Scientist: The target is the UPF0102 protein EIZ39_02500 from Bacillota, possibly a single domain of it: MSSVQRGRYGEDTAVRFLQDRDYLILDRNVRLLRYEVDVVAQKDNTIIFIEIKARTNEGFGKGVEYVTVAKQKKLIRTACLYLKQHSLEHYLIRFDVISITLDSTNGTAKKIEHYINAFEVG

The starting nanobody, numbered sequentially along its chain, is: DVQLVESGGGLVNPGGSLRLSCAASGRTFSRKLMGWFRQAPGKEREFVVAISPGGTRYDAVSLEGRFTISRDNAKNTVYLQINSLRPEDTAVYYCASMREINLSEYYKPGAYNYWGQGTLVTVSS

The predicted pose of the binder on its target:
Amino acid sequence: MSSVQRGRYGEDTAVRFLQDRDYLILDRNVRLLRYEVDVVAQKDNTIIFIEIKARTNEGFGKGVEYVTVAKQKKLIRTACLYLKQHSLEHYLIRFDVISITLDSTNGTAKKIEHYINAFEVG
Amino acid sequence: DVQLVESGGGLVNPGGSLRLSCAASGRTFSRKLMGWFRQAPGKEREFVVAISPGGTRYDAVSLEGRFTISRDNAKNTVYLQINSLRPEDTAVYYCASMREINLSEYYKPGAYNYWGQGTLVTVSS
């Protein structure tokens, strides 16, 4: 399985995981303000901007990658623009990370971790 | 799988109005992005309007607001109100839906997976 195929598989796996939990997927691979959002979803009155990380290594001792203050500010600006472009300004915003550990032998997902509110919006 | 059936087409005079309907099958209608496209003879299929599950409307700027989309989730139906009809509006009108929503590509025919058979609107001269 190529690196492109692994990335696509990880994204598809995350999308199915979210759909199984009543998230409505609105968009994928959105590019705004020179930043890319992997998945945009909705649940209840909240629009969720989601980063997907797929790795073949075991996640022992590894946590969610820290998001710098500068990156957080860029993500917030990107989310606000997206909401304006699609007339979604009345919704709340949330930023999540989904981490997927892939089995290196057969390429299937071994572990899916969903980090809700990976950073707060003040 | 979704089946889409358009109705309401016909012959109308310039300046008139028509309301097209699109009946959708399937239990997931309320979660679908729905769109209207049209195809005039000899031309490519053209985006008209779309509506998101939450009711956000997307209009083709070139059509000057004469086309209004609405949805009734209780009836699994999408409507297209066409006002101030012109001869150039003569076309087959298609209802369409995406398998997976992609709001960034709402205007692209290739982003839609389910299509009705179309209903013909003819505006006389």

Colleague: All structures and effects here are computed rather than measured, with each outcome reflecting how a structure prediction rates the interface.

Scientist: The first round is Y58H, in CDR2. The binder's Tyr58 hydrogen-bonds to His86 on a target helix. What happens?

Colleague: It ranks worse than the starting design, which remains the incumbent. No reliable binding pose emerges. Histidine can form hydrogen bonds too, but it may lack tyrosine's reach.

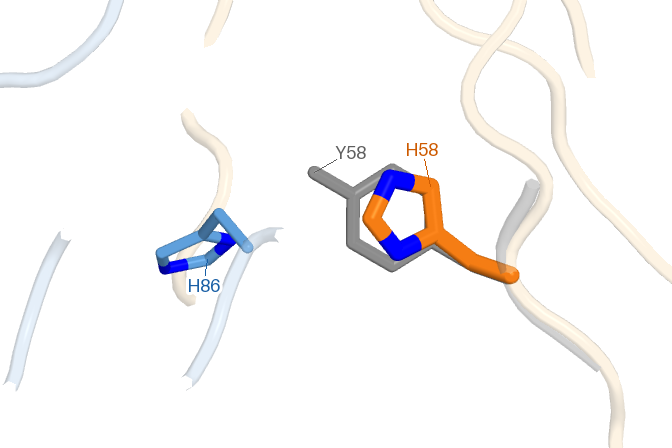
Y58H overlaid on the earlier pose near target His86, with the old side chain gray, the new one orange and target residues blue. Here and below, any dashes link polar atoms that lie close in one sampled model; the text follows the consensus of the predictions, so the two can differ.

Scientist: What about T56F? Thr56, also in CDR2, hydrogen-bonds to the backbone of target His86.

Colleague: That is expected to hurt, and the predicted docking becomes uncertain. Phenylalanine has no hydroxyl to offer the backbone, and its ring may be too bulky here.

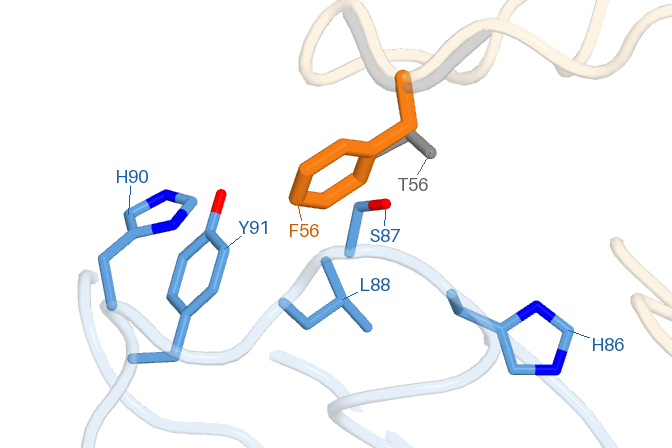
T56F overlaid on the earlier pose, near target His86, Ser87 and Leu88.

Scientist: In CDR3, Ser104 hydrogen-bonds to target Asp27, with both backbone and side chain involved. How does S104E fare?

Colleague: It underperforms in silico, with no dependable pose. A likely reason is that glutamate replaces a small hydrogen-bond donor with a negative charge that would repel the aspartate.

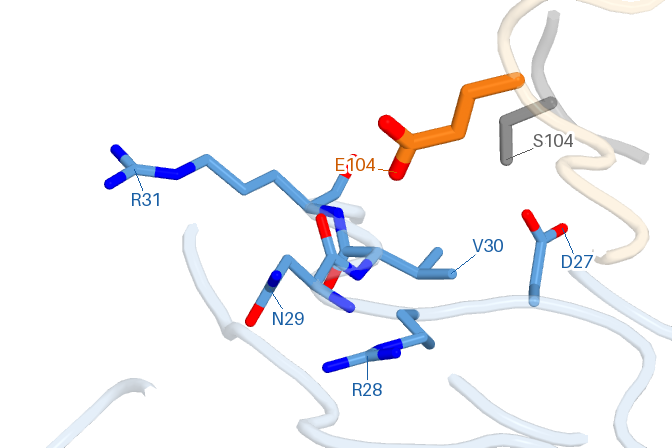
S104E overlaid on the earlier pose, near target Asp27 and Arg28.

Scientist: Next is G54F. Gly54 in CDR2 has no consistent contact with the target.

Colleague: This ranks better and becomes the incumbent. Phe54 rests against target Leu26, Gln42, Leu88 and Tyr91, while the binder's Pro53 loses touch with target Leu24. The ring probably covers a largely hydrophobic patch that glycine leaves open.

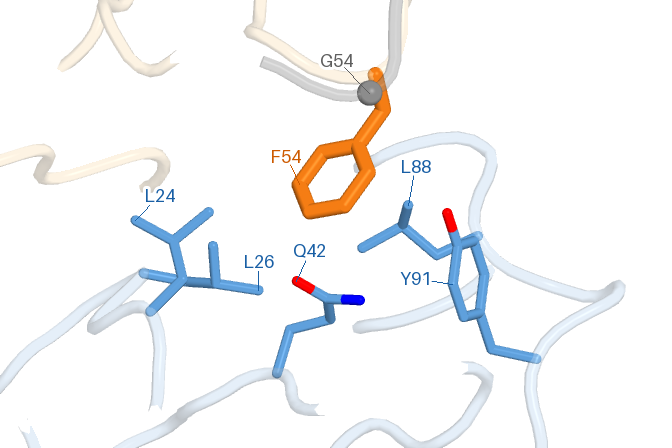
G54F with target Leu26, Gln42, Leu88 and Tyr91.

Scientist: With Phe54 in place, what does L103K do? Leu103 in CDR3 lies against target Leu26 and His86, and makes backbone hydrogen bonds with Leu26 and Asp27.

Colleague: It is expected to hurt badly, and the binder finds no convincing position. Lysine presumably brings a charge into a spot suited to nonpolar packing.

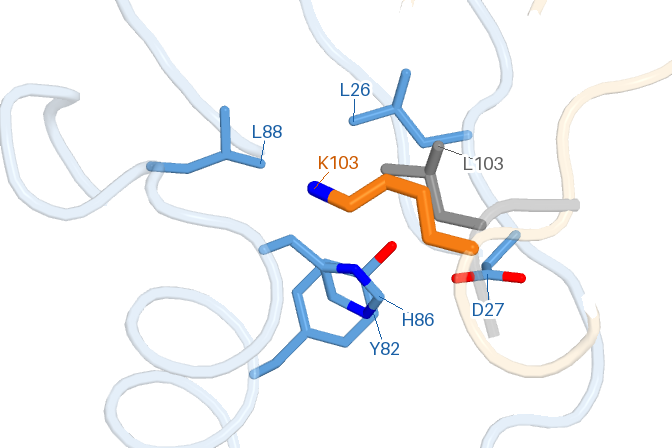
L103K overlaid on the earlier pose, near target Leu26, Asp27 and His86.

Scientist: And L103Y, replacing that same leucine between target Leu26 and His86?

Colleague: Far worse in the ranking, again without a trustworthy pose. The larger, rigid ring may not fit while the backbone stays paired with the target strand.

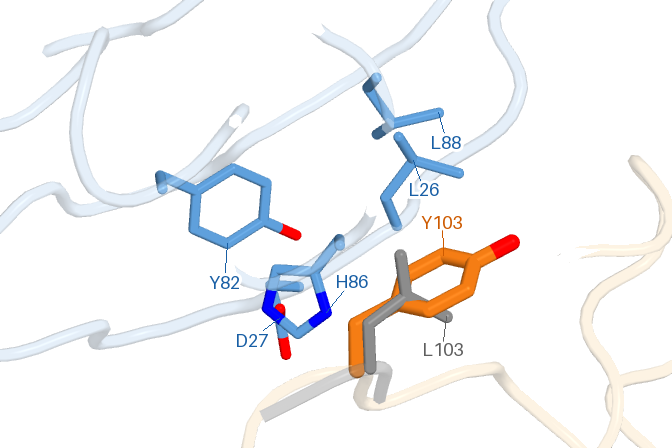
L103Y overlaid on the earlier pose, near target Leu26, His86 and Leu88.

Scientist: In the incumbent, Tyr58 both hydrogen-bonds to target His86 and leans on it. What about Y58F?

Colleague: It underperforms heavily in silico, and its placement is unresolved. Only the hydroxyl is removed, which suggests that the hydrogen bond matters and the ring alone is insufficient.

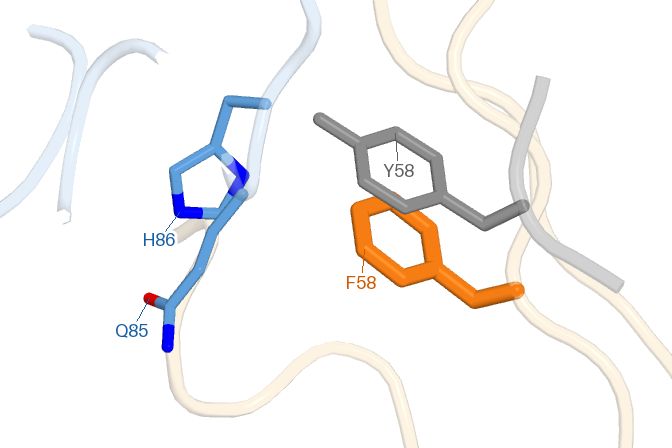
Y58F with target Gln85 and His86.

Scientist: Y58S puts a hydroxyl without a ring at that same contact with target His86.

Colleague: It ranks much worse, with no settled pose. Serine is probably too short. Taken together, the replacements here suggest a need for a hydroxyl held out at tyrosine's length.

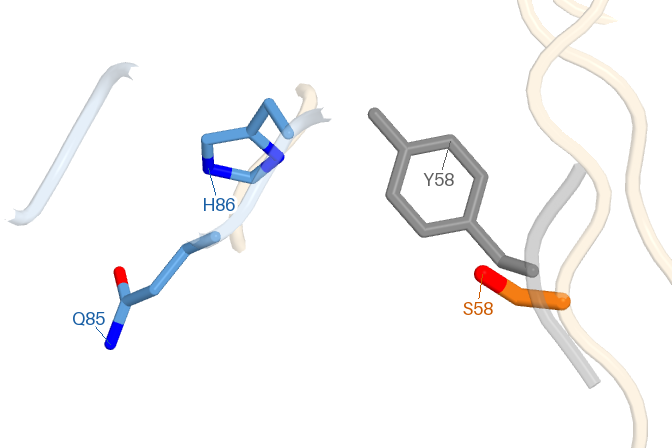
Y58S with target Gln85 and His86.

Scientist: In CDR1, the binder's Arg31 now only grazes target Leu24. How does R31Q do?

Colleague: It is expected to hurt considerably, and the docking is unreliable. So faint a contact does not explain that, though the lost charge or length may matter.

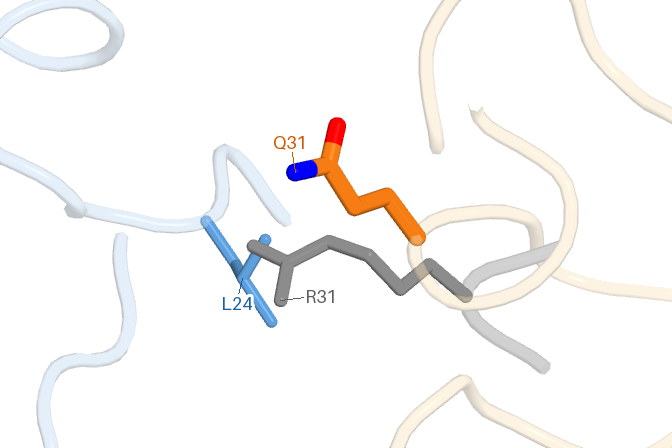
R31Q with target Leu24.

Scientist: Ile101 in CDR3 sits against target Leu26. What follows from I101R?

Colleague: The design ranks far worse and has no credible pose. A long, charged side chain is probably a poor substitute for compact hydrophobic contact with a leucine.

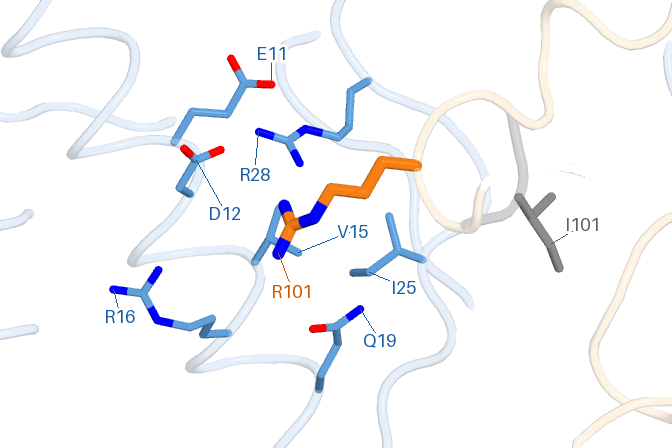
I101R overlaid on the earlier pose, near target Gln19, Ile25 and Arg28.

Scientist: And I101Q, a neutral replacement at that contact with target Leu26?

Colleague: It underperforms by a wide margin in silico, and its position is equally unclear. Charge alone therefore seems not to be the problem, and the site appears to favor a nonpolar side chain.

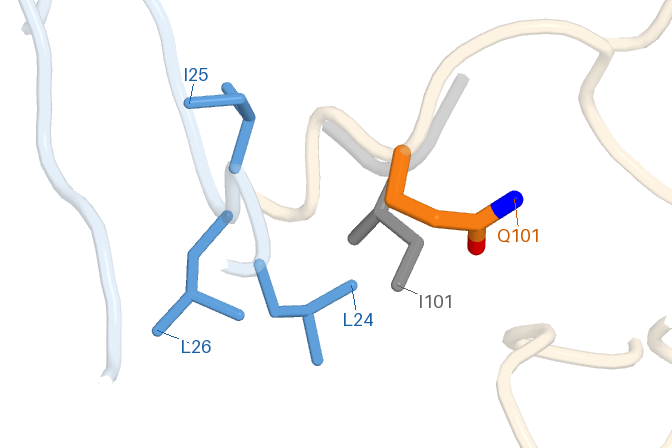
I101Q overlaid on the earlier pose, near target Leu24, Ile25 and Leu26.

Scientist: L103I swaps in an isomer where Leu103 touches target Leu26 and His86 and pairs with the strand.

Colleague: That ranks worse. Ile103 keeps the same packing partners and backbone hydrogen bonds, so the contacts do not explain the drop. Branching closer to the backbone may fit less comfortably.

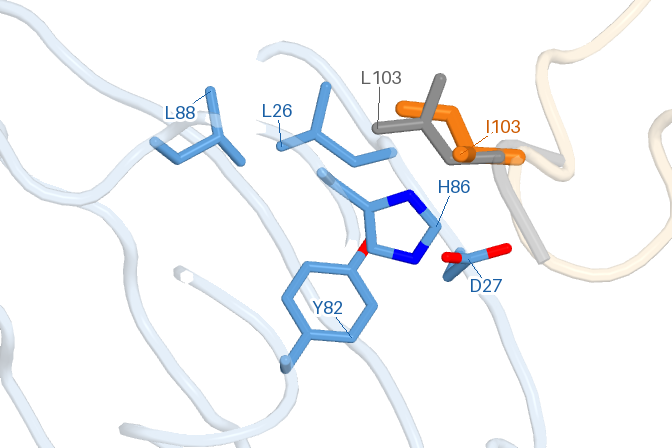
L103I with target Leu26, Asp27 and His86.

Scientist: What about T56L? In the incumbent, Thr56 hydrogen-bonds to the backbone of target His86 and nestles against His86 and Ser87.

Colleague: It is expected to hurt. Leu56 touches only Ser87, losing both the bond and the packing with His86. As with phenylalanine, a larger nonpolar group seems unable to stand in for the small hydroxyl-bearing one.

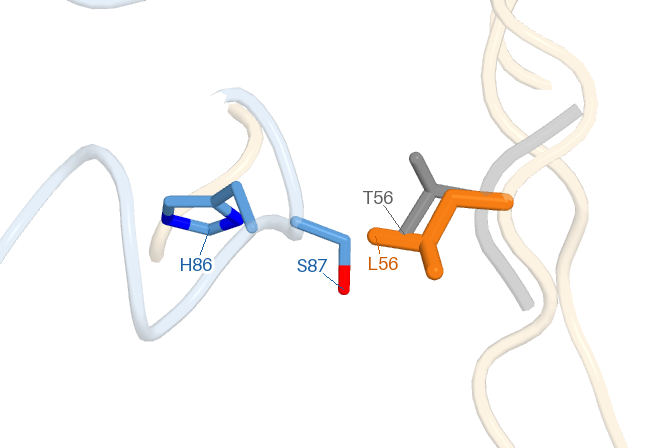
T56L with target His86 and Ser87.

Scientist: Glu100 in CDR3 forms a salt bridge with target Arg28. How does E100T fare?

Colleague: It strongly outperforms the incumbent in silico and takes its place, carrying Phe54 along. The salt bridge is gone, and Thr100 presses against target Ile25. An exposed salt bridge can be worth little in water, and a short, branched residue may suit this strand better.

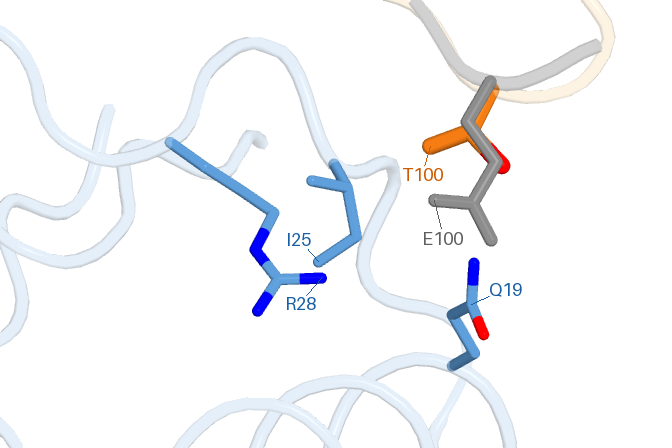
E100T with target Gln19, Ile25 and Arg28.

Scientist: In this design, the binder's Arg31 rests on target Leu24. What does R31K do?

Colleague: It ranks about the same, so Arg31 stays. Lys31 only brushes Leu24. Given the glutamine result, a long, positive side chain may matter more than that contact.

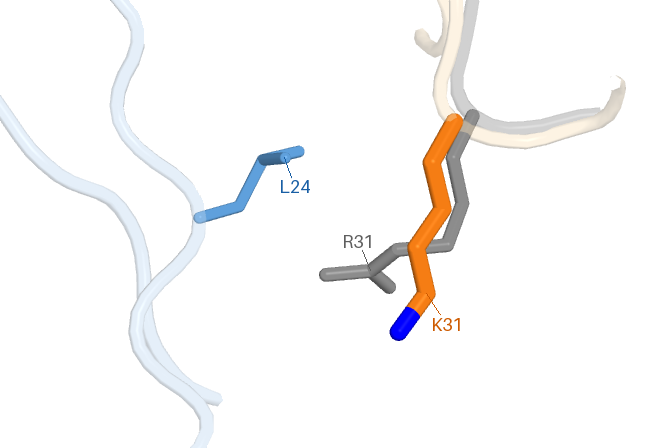
R31K with target Leu24.

Scientist: Next is Y106R. Tyr106 in CDR3 makes no lasting contact with the target.

Colleague: It ranks much worse. Arg106 hydrogen-bonds to target His86, Tyr58 gains a bond to that residue's backbone, and Pro53 and Phe54 pick up target Leu24. However, Thr56 loses its hold on His86, and Phe54 leaves target Tyr91. The rearrangement seems to cost more than the new bonds return.

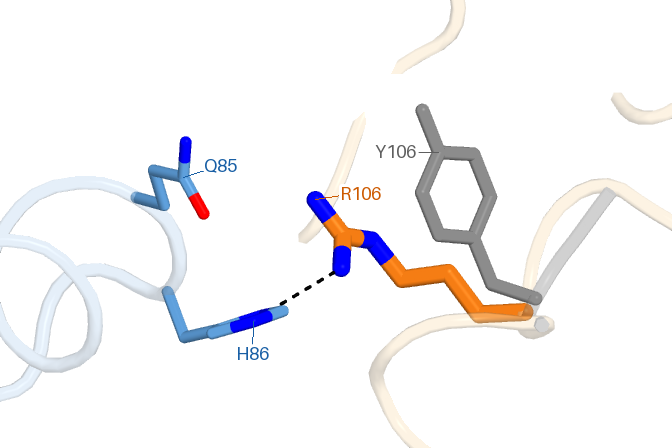
Y106R with target Gln85 and His86.

Scientist: Asn102 in CDR3 lightly skims target Leu26, Asp27 and Arg28. What about N102L?

Colleague: That is expected to help, and it joins Phe54 and Thr100 in the new incumbent. Leu102 settles against Asp27 and Arg28. Although both are charged, their carbon portions can plausibly support a leucine.

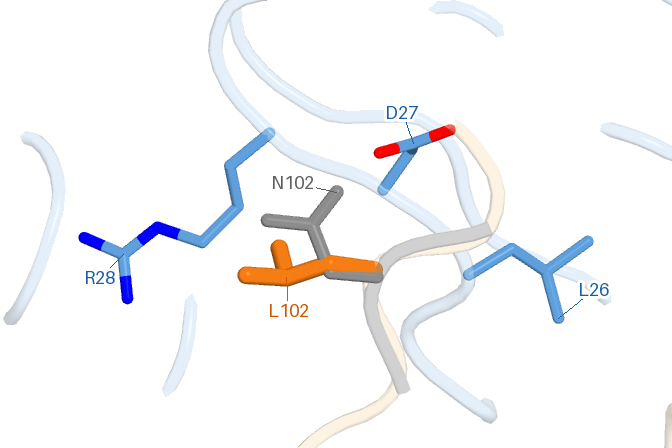
N102L with target Leu26, Asp27 and Arg28.

Scientist: How does Y106R do with Leu102 present? Tyr106 still has no regular partner on the target.

Colleague: It underperforms in silico, and Tyr106 stays. Arg106 again bonds to target His86, with the same gains elsewhere and the same losses at Thr56 and Phe54. The repeat suggests that arginine here disturbs how CDR2 sits.

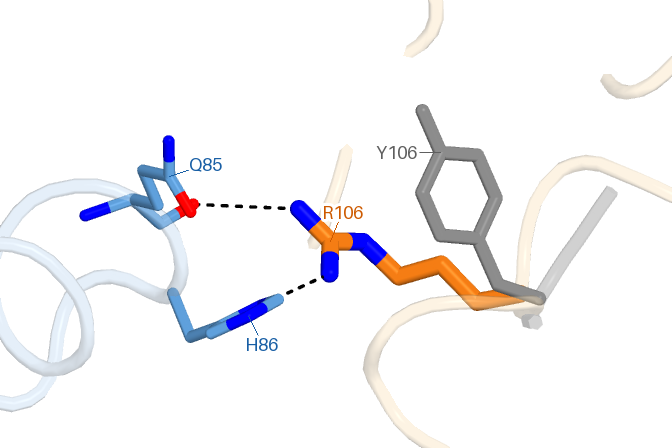
Y106R in the Leu102 design, with target Gln85 and His86.

Scientist: Which design is best overall?

Colleague: The one carrying G54F, E100T and N102L. It ranks far better than the start and has a confidently predicted interface. Its sequence is: DVQLVESGGGLVNPGGSLRLSCAASGRTFSRKLMGWFRQAPGKEREFVVAISPFGTRYDAVSLEGRFTISRDNAKNTVYLQINSLRPEDTAVYYCASMRTILLSEYYKPGAYNYWGQGTLVTVSS

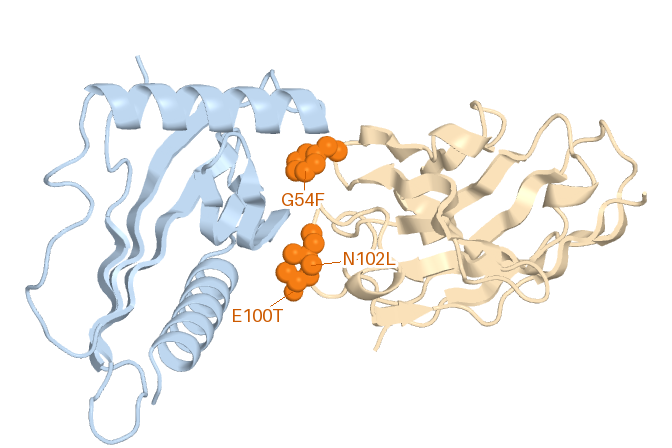
The whole final complex, with the target pale blue, the binder pale orange and the side chains that differ from the start as orange spheres.

Scientist: So what does this target want from a binder?

Colleague: The predictions favor CDR3 lying along the target strand from Leu24 to Arg28. That means threonine rather than glutamate at binder position 100, hydrophobic Ile101 and Leu102, and specifically leucine at 103, whose backbone pairs with the strand. Ser104 supplies a small hydrogen-bonding partner for target Asp27.

In CDR2, they favor an aromatic ring at 54 over the patch around target Leu26, Leu88 and Tyr91, with the hydroxyls of Thr56 and Tyr58 holding target His86. In CDR1, position 31 accepts arginine or lysine.

They disfavor polar or charged residues at binder position 101, lysine, tyrosine or even isoleucine at 103, and a negative charge at 104. They also argue against larger nonpolar groups at 56, giving up the tyrosine at 58, glutamine at 31, and arginine at 106, where a new hydrogen bond comes at the expense of existing contacts.